Designing a nanobody against an Azohydromonas PqqD family protein

This site on a PqqD family protein from Azohydromonas posed a mixed chemical problem. Its strands and neighboring helices put hydrophobic side chains among polar groups, so a binder had to cover the greasy parts without leaving buried hydrogen bond donors and acceptors unpaired. All structures here were computed, and every binding effect is a prediction rather than a measurement.

Target sequence: MGTTSPGSPGMIVREVDGELLVLDTASNHIHQLNRTASIVWRMCREGADPPAIAAALAADFTVDEALALADVQQTLQQLASLNLLSARA

Starting nanobody: QVQLQESGGGLVQPGGSLRLSCAASGDSFSSYTMGWYRQAPGHQRELVAVKLTNGYTLYTESVKGRFTISRDNARKMVYLQMNSLKPEDTAVYYCNASKSNGGITPIGGGDYWGQGTQVTVSS

In silico complex, binder last:
């Protein structure tokens, strides 16, 4: 995930029952992130790399860390394809 | 795969009511996020109401308290009860089914749309 340009469209984030709703204010698209995707998104924006995120998920959900890493990478790929990582802060 | 068919639109006076129906065919209906969208001439399609798989319901602010989305998984039906209709509610209303990928559901981003049903609120 690379550095975003200044002036990228903002996002409005609301949490409902441990899940995030992310509104892209430029497109008015809303994305529902389930609990694991919400953790991935928050930790990525805080600067964690995929192995660190996978370790957190493996501990929280009692799953194998290698499988968690694969899931994290898939989630990050989807977040990137939806342009939800452009404002890494 | 799911196919969606809307019905129940029509012409109604301000203050009136309509109930839209969306019949789904196909498997796994209960796993889709179902919602209603609308598009007026010259405007972008906008969210009206969506019923999330976790049970939470979202409404656009202009319809809160007037519209109610409901869902019957056994009959594969989604409904939109529209009360206290106003001229600004005039639009083609679309049913949408959205699927999760990677734990993320793009609300209104799925490929499964109905054909639309026209609602016209006019005196």
């Amino acid at each position: 995930m690379g550095t975003t340009s200044p002036g990228s469209p903002g996002m409005i984030v609301r949490e409902v029952d441990g899940e995030l709703l992310v509104l892209d204010t430029a497109s008015n698209h809303i994305h529902q992130l389930n609990r694991t995707a919400s953790i991935v998104w928050r930790m990525c924006r805080e600067g964690a790399d995929p192995p660190a995120i996978a370790a957190a998920l493996a501990a929280d959900f009692t799953v194998d860390e290698a499988l968690a890493l694969a899931d994290v990478q898939q989630t990050l790929q989807q977040l990137a394809s939806l342009n939800l990582l452009s404002a890494r802060a | 795969q799911v196919q969606l068919q809307e019905s129940g639109g029509g012409l109604v006076q301000p203050g009136g009511s309509l109930r839209l129906s969306c019949a789904a065919s196909g498997d796994s209906f209960s796993s889709y996020t179902m919602g209603w969208y609308r598009q007026a001439p010259g405007h972008q399609r906008e969210l009206v109401a969506v019923k999330l798989t976790n049970g939470y319901t979202l409404y656009t602010e202009s319809v809160k308290g007037r519209f109610t989305i409901s869902r019957d998984n056994a009959r594969k039906m989604v409904y939109l009860q529209m009360n206290s209709l106003k001229p600004e509610d005039t639009a083609v209303y679309y049913c949408n089914a959205s699927k999760s990928n990677g734990g993320i559901t793009p609300i209104g981003g799925g490929d499964y749309w109905g054909q639309g049903t026209q609602v016209t609120v006019s005196s």

Numbering is sequential along each chain, with no antibody scheme applied. Mutations are always in the binder, and the residues they contact are the target's. At the start, the binder's CDR3 paired its backbone with target Ile30, Gln32 and Asn34, while CDR2 lay against target Val16, Leu21 and Gln32.

The first candidate combined Y56I and L58I in CDR2 with G102P and P106T in CDR3. The original residues touched target Val16, Leu21, Thr75 and Leu82, respectively. The set was expected to hurt, and no reliable pose emerged. Proline lacks an amide hydrogen and restricts the backbone, so it may have disrupted the hydrogen bond to Thr75.

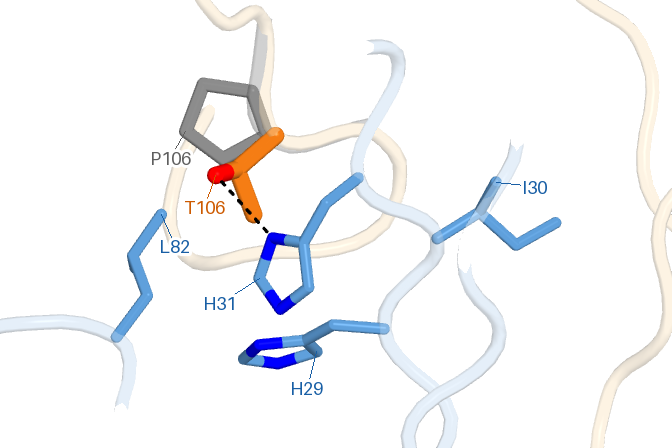
P106T is shown near target His29, His31 and Leu82, with the old side chain gray, the new one orange and target residues blue. Throughout, dashed lines are the polar contacts of just the one model drawn; the discussion ignores those that don't recur across predictions.

Next came N54Q, N101A, I104S and I107M. The asparagines had hydrogen bonded to target Glu19 and Gln78, binder Ile104 sat among target Leu33, Gln78, Leu79 and Leu82, and binder Ile107 paired with Ile30. The predicted effect was negative, with no dependable placement. Putting a small polar serine into a leucine-lined pocket was a plausible cause.

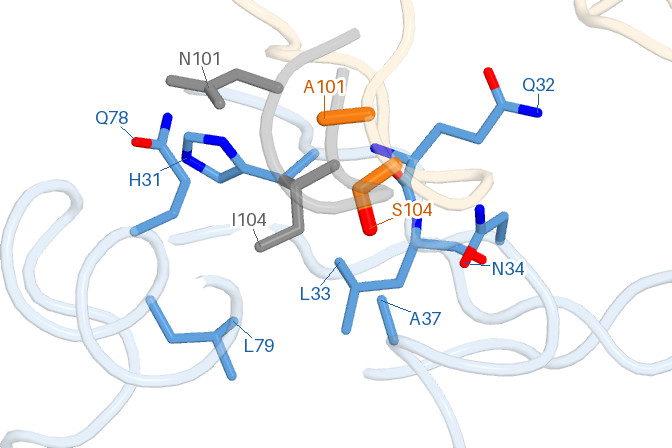
I104S and N101A are laid onto the earlier pose near target Leu33, Gln78 and Leu79.

L58K, G102K and P106Y replaced residues contacting target Leu21, Thr75 and Leu82. Together they were expected to reduce affinity sharply. The binding mode was unresolved, though burying lysine's charge could have been costly.

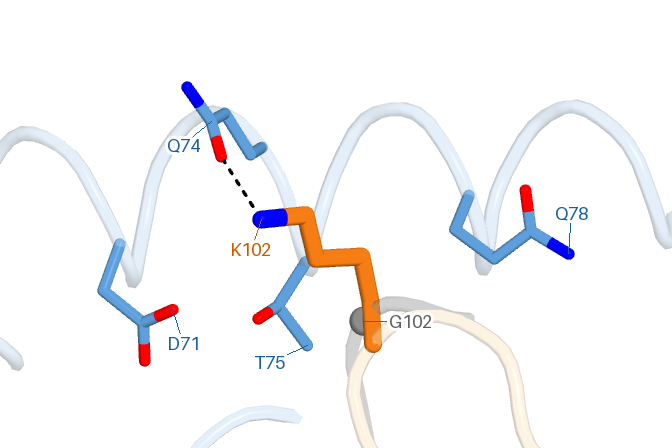
G102K appears beside target Asp71, Gln74, Thr75 and Gln78.

P106T alone changed the proline resting on target Leu82. It was expected to help and was carried forward. The threonine lay against target His29 and His31 and hydrogen bonded to His31, suggesting that a small polar side chain suited these histidines better than proline did.

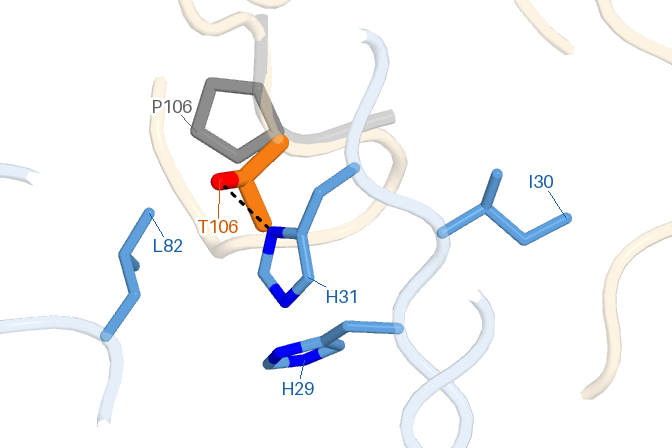
P106T is drawn with target His29, Ile30, His31 and Leu82.

On that background, N101I removed an amide that hydrogen bonded to target Gln74 and Gln78. The predicted effect was neutral, so asparagine stayed. Isoleucine still leaned on Gln78, and nonpolar contact perhaps offset the lost bonds.

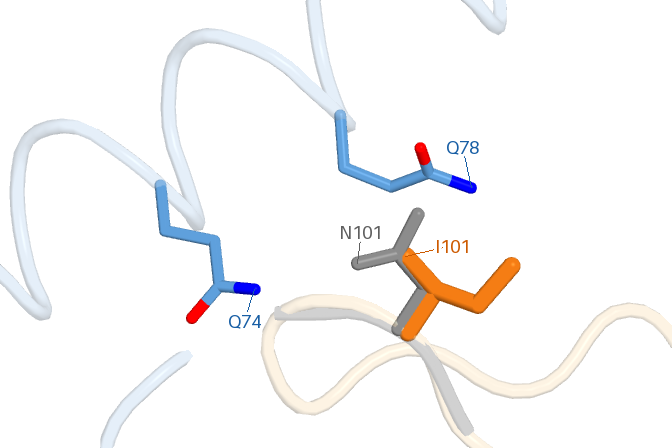
N101I is shown with target Gln74 and Gln78.

Another candidate carried L52Y, Y56I, L58W and G103I. The three CDR2 residues then covered target Arg14, Val16, Leu21, Ile30 and Gln32, while the glycine's backbone paired with Asn34. The combination was expected to reduce affinity. The nanobody adopted a different pose, with CDR2 over the helix bearing target Gln78 and binder Ile103 against Leu33, Ala37 and Leu79. These contacts apparently did not repay the loss of the original arrangement.

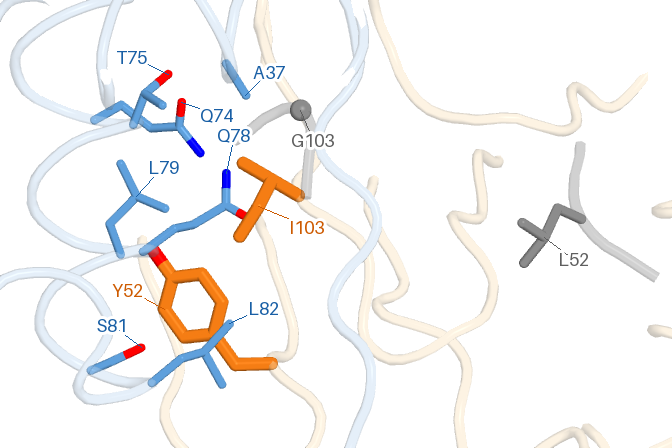
G103I and L52Y appear with target Ala37, Gln78 and Leu79.

Y56E, N101Y, G102N and G103H altered a tyrosine lying on target Arg14, Val16 and Leu21, plus loop residues bonded to Gln74, Gln78, Thr75 and Asn34. This was expected to hurt. The histidine added hydrogen bonds to target Asn34 and Asp71, but the glutamate found no lasting partner and the new tyrosine only grazed Gln78. Losing the aromatic cover at position 56 may have outweighed the gains.

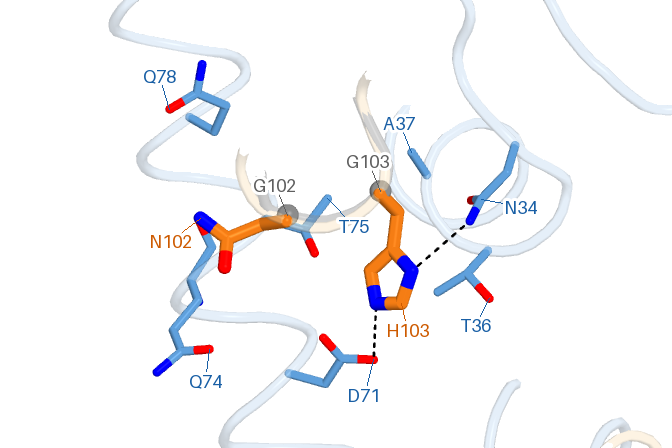
G103H and G102N are shown near target Asn34, Asp71, Gln74 and Gln78.

N54T, L58M, G102D and T105D changed residues that contacted target Glu19, Ile30, Thr75 and Gln32, respectively. The predicted effect was strongly negative, and the complex could not be modeled with confidence. Stripping water from two carboxylates along the paired loop was one possible penalty.

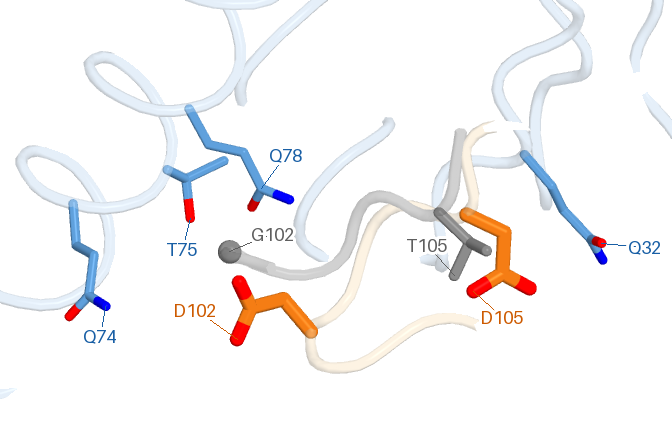
T105D and G102D are drawn with target Gln32 and Thr75.

L52F, N54S, S100M and I107V followed. Binder Leu52 had touched target Leu21 and Gln32, the asparagine bonded to Glu19, the serine had no regular partner, and the isoleucine paired with Ile30. Expected to enhance affinity, this became the best design so far. Phenylalanine kept leucine's partners, methionine reached target Asn34, and valine preserved the backbone pairing. The framework also gained contacts with target Asn28 and Ile30. Added packing probably outweighed lost hydrogen bonds to Glu19, Thr75 and Gln78, and the approach of binder Lys64 to the similarly charged target Arg14.

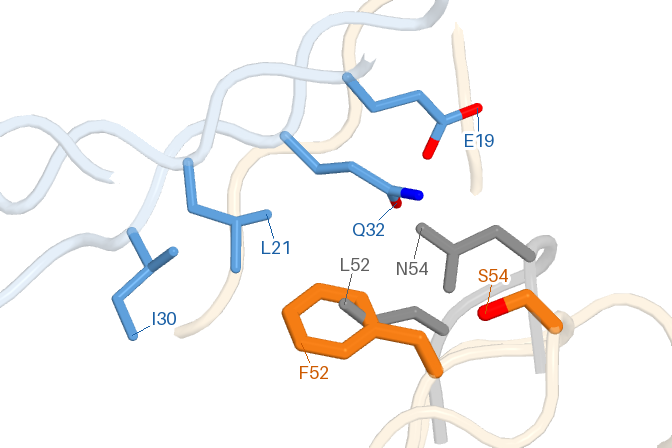
L52F and N54S appear beside target Glu19, Leu21 and Gln32.

The next mutations were L58Y, S98A, N101I and G102A. By then the leucine only brushed target Arg14 and Ile30, the serine made no steady contact, the asparagine had a backbone hydrogen bond with Gln78, and the glycine skimmed that same residue. The set was expected to help greatly, and all four were kept. Tyrosine settled on Ile30, isoleucine on Gln78, and binder Ala102 on Gln74 and Gln78, with its backbone bond to Thr75 restored. Alanine may have steadied the loop, although no mutation could be credited individually.

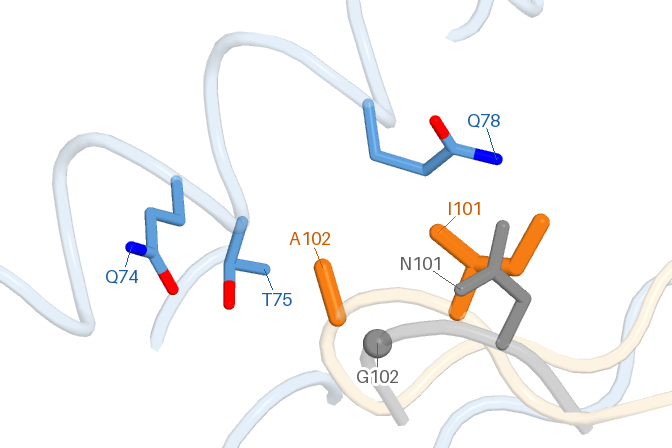
G102A and N101I are shown against target Gln74, Thr75 and Gln78.

F52I, Y56V, I104W and V107Y changed the two rings over target Leu21, the pocket isoleucine and the valine on Ile30. They were expected to reduce affinity substantially, and gave no trustworthy pose. Thinning the CDR2 surface while crowding CDR3 could have spoiled the fit.

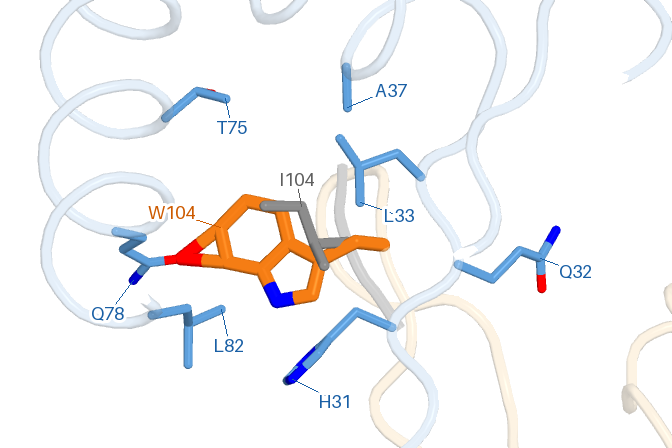
I104W is drawn among target Leu33, Ala37, Gln78 and Leu82.

G103V alone added a side chain where the binder's backbone paired with target Asn34. Its predicted effect was severely negative, leaving no convincing placement. A branch so close to the backbone probably conflicted with the space or loop shape available there.

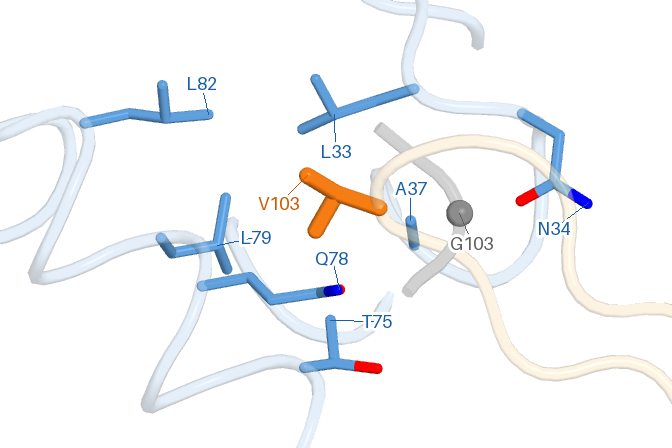
G103V appears near target Leu33, Asn34, Ala37 and Thr75.

F52L, Y58F, T106P and V107L altered three residues touching target Ile30 and the threonine bonded to His31. This candidate was expected to hurt badly. Its contacts were uncertain, but restoring proline removed the hydroxyl and reversed a mutation favored on its own, which likely contributed.

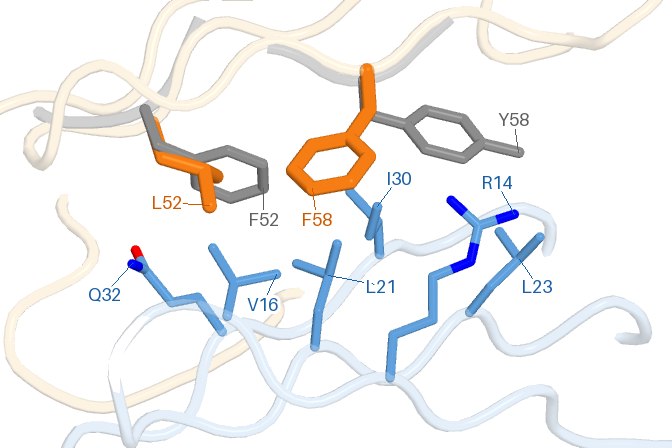
F52L and Y58F are laid onto the earlier pose beside target Leu21, Ile30 and Gln32.

In Y56F, I104V, T106P and G108D, the tyrosine had covered target Val16 and Leu21, the isoleucine filled the pocket, and the threonine and glycine bonded to His31 and His29. The predicted effect was again strongly negative. With no reliable pose, an underfilled pocket and the missing threonine remained only plausible explanations.

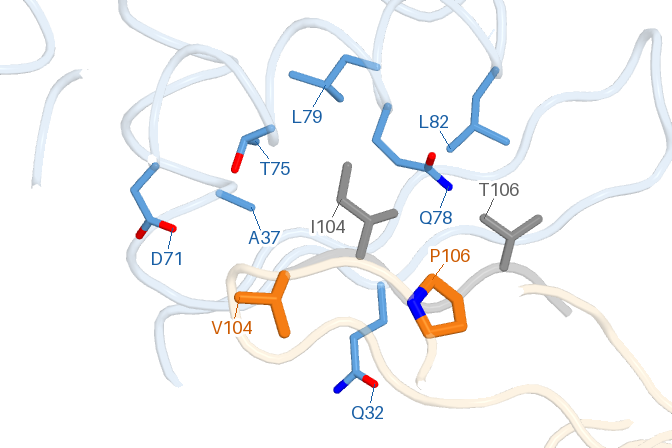
I104V and T106P are overlaid on the earlier pose near target Gln78, Leu79 and Leu82.

F52A, I104L and T105P replaced the ring on target Leu21, Ile30 and Gln32, the pocket residue, and a backbone partner of Gln32. They were expected to reduce affinity greatly. The pose shifted, leaving alanine scarcely touching Leu21, the new leucine out by target Asp71, and proline without a stable contact. Proline's inability to donate a backbone hydrogen bond may have undone the pairing.

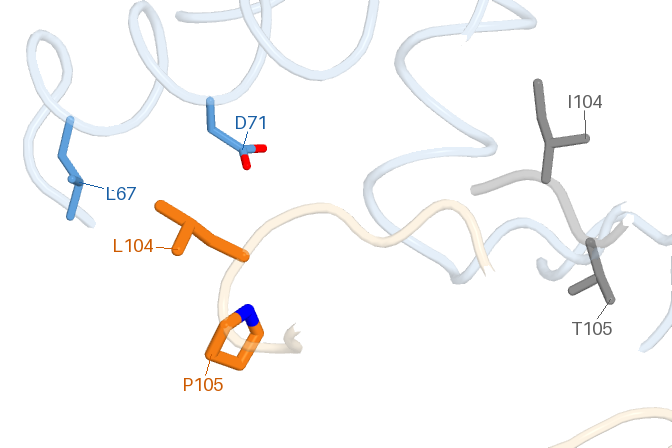
I104L and T105P are shown with target Leu67 and Asp71, with the old binder laid onto the new pose.

S31I in CDR1 came with I101Y and D111G in CDR3. Of the old residues, only binder Ile101 had a steady partner, target Gln78. The trio was expected to enhance affinity and was carried forward. Tyrosine retained that packing and added a hydrogen bond to Gln74, a likely benefit. The other two still made no lasting contact, though indirect effects were possible.

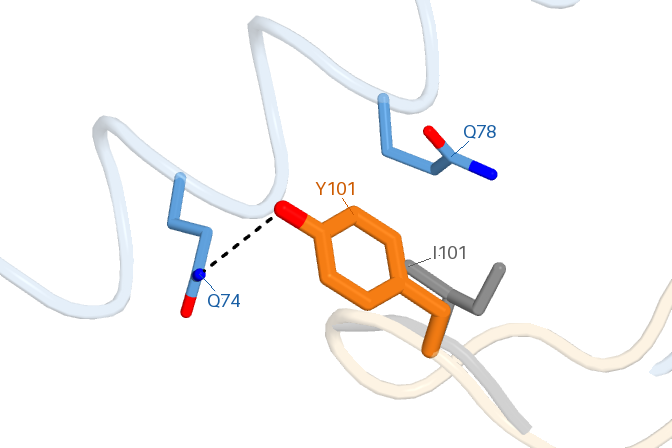
I101Y is drawn beside target Gln74 and Gln78.

Y58L, A102G and V107I restored starting residues at two positions on target Ile30 and one against Gln74, Thr75 and Gln78. The predicted effect was negative. The Ile30 contacts and Thr75 bond survived, but glycine lost alanine's packing and binder Tyr101 let go of both glutamines. This fitted the idea that alanine helped position the loop.

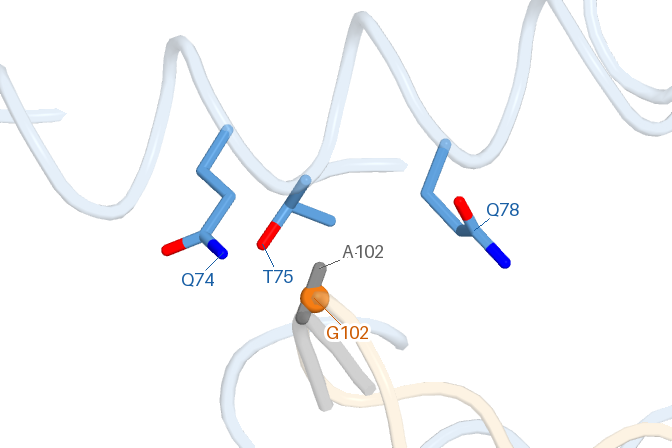
A102G appears with target Gln74, Thr75 and Gln78.

Y58M, A102N, G103H and I104F changed the tyrosine on target Ile30 and the stretch contacting Thr75, Asn34 and the pocket. The combination was expected to hurt considerably. Histidine and phenylalanine reached more target residues, yet asparagine hardly met the helix, binder Tyr101 lost its contacts, and binder Val107 stopped packing against Ile30. The extra bulk seemed to displace its neighbors.

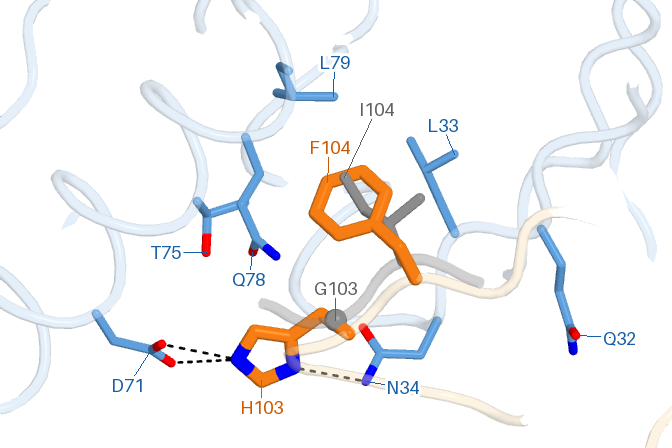
I104F and G103H are shown among target Leu33, Asn34, Asp71 and Leu79.

V107M changed the valine that lay against target Ile30 and paired with its backbone. It was expected to leave affinity about the same, so valine stayed. Methionine kept both interactions, suggesting some freedom in side chain length.

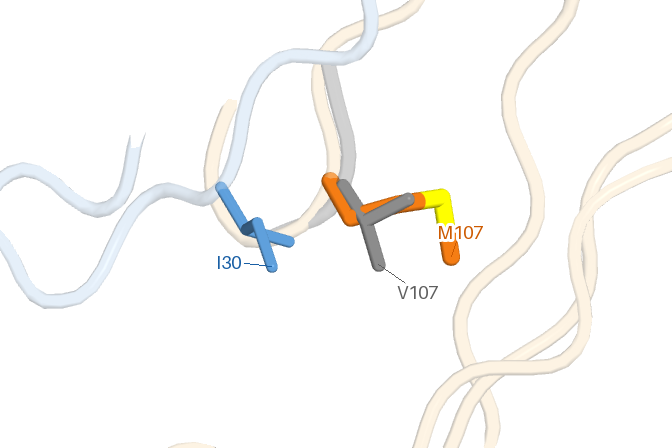
V107M is drawn next to target Ile30.

The best design overall carried S31I, L52F, N54S, L58Y, S98A, S100M, N101Y, G102A, P106T, I107V and D111G. Together these were expected to enhance affinity greatly over the start, and the modeled interface was confident.

Final nanobody: QVQLQESGGGLVQPGGSLRLSCAASGDSFSIYTMGWYRQAPGHQRELVAVKFTSGYTYYTESVKGRFTISRDNARKMVYLQMNSLKPEDTAVYYCNAAKMYAGITTVGGGGYWGQGTQVTVSS

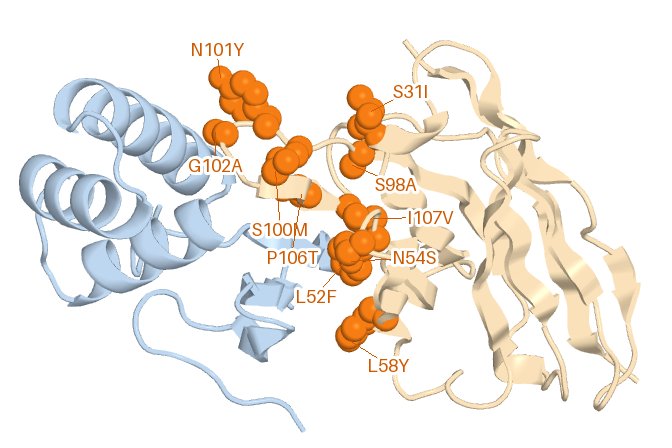
The final complex shows the target in pale blue and the binder in pale orange, with side chains that differ from the start as orange spheres.

The predictions favored a CDR3 whose backbone paired with target Ile30, Gln32 and Asn34, with binder Ile104 in the pocket lined by target Leu33, Leu79 and Leu82. Single mutations gave the clearest guidance on the binder: glycine over valine at 103, threonine over proline at 106 beside the target's histidines, and either valine or methionine at 107. Grouped mutations supported, less directly, alanine at 102 and tyrosine at 101 against the target's helix glutamines, methionine at 100, and aromatic rings at 52, 56 and 58 over target Val16, Leu21 and Ile30.

The predictions disfavored every candidate that gave binder position 103 a side chain, replaced Ile104, or put proline or a charge at 102 or 105, although most of those mutations were tested only in groups. Extra contacts from bulky residues were not expected to help when they came at the expense of the loop's existing fit.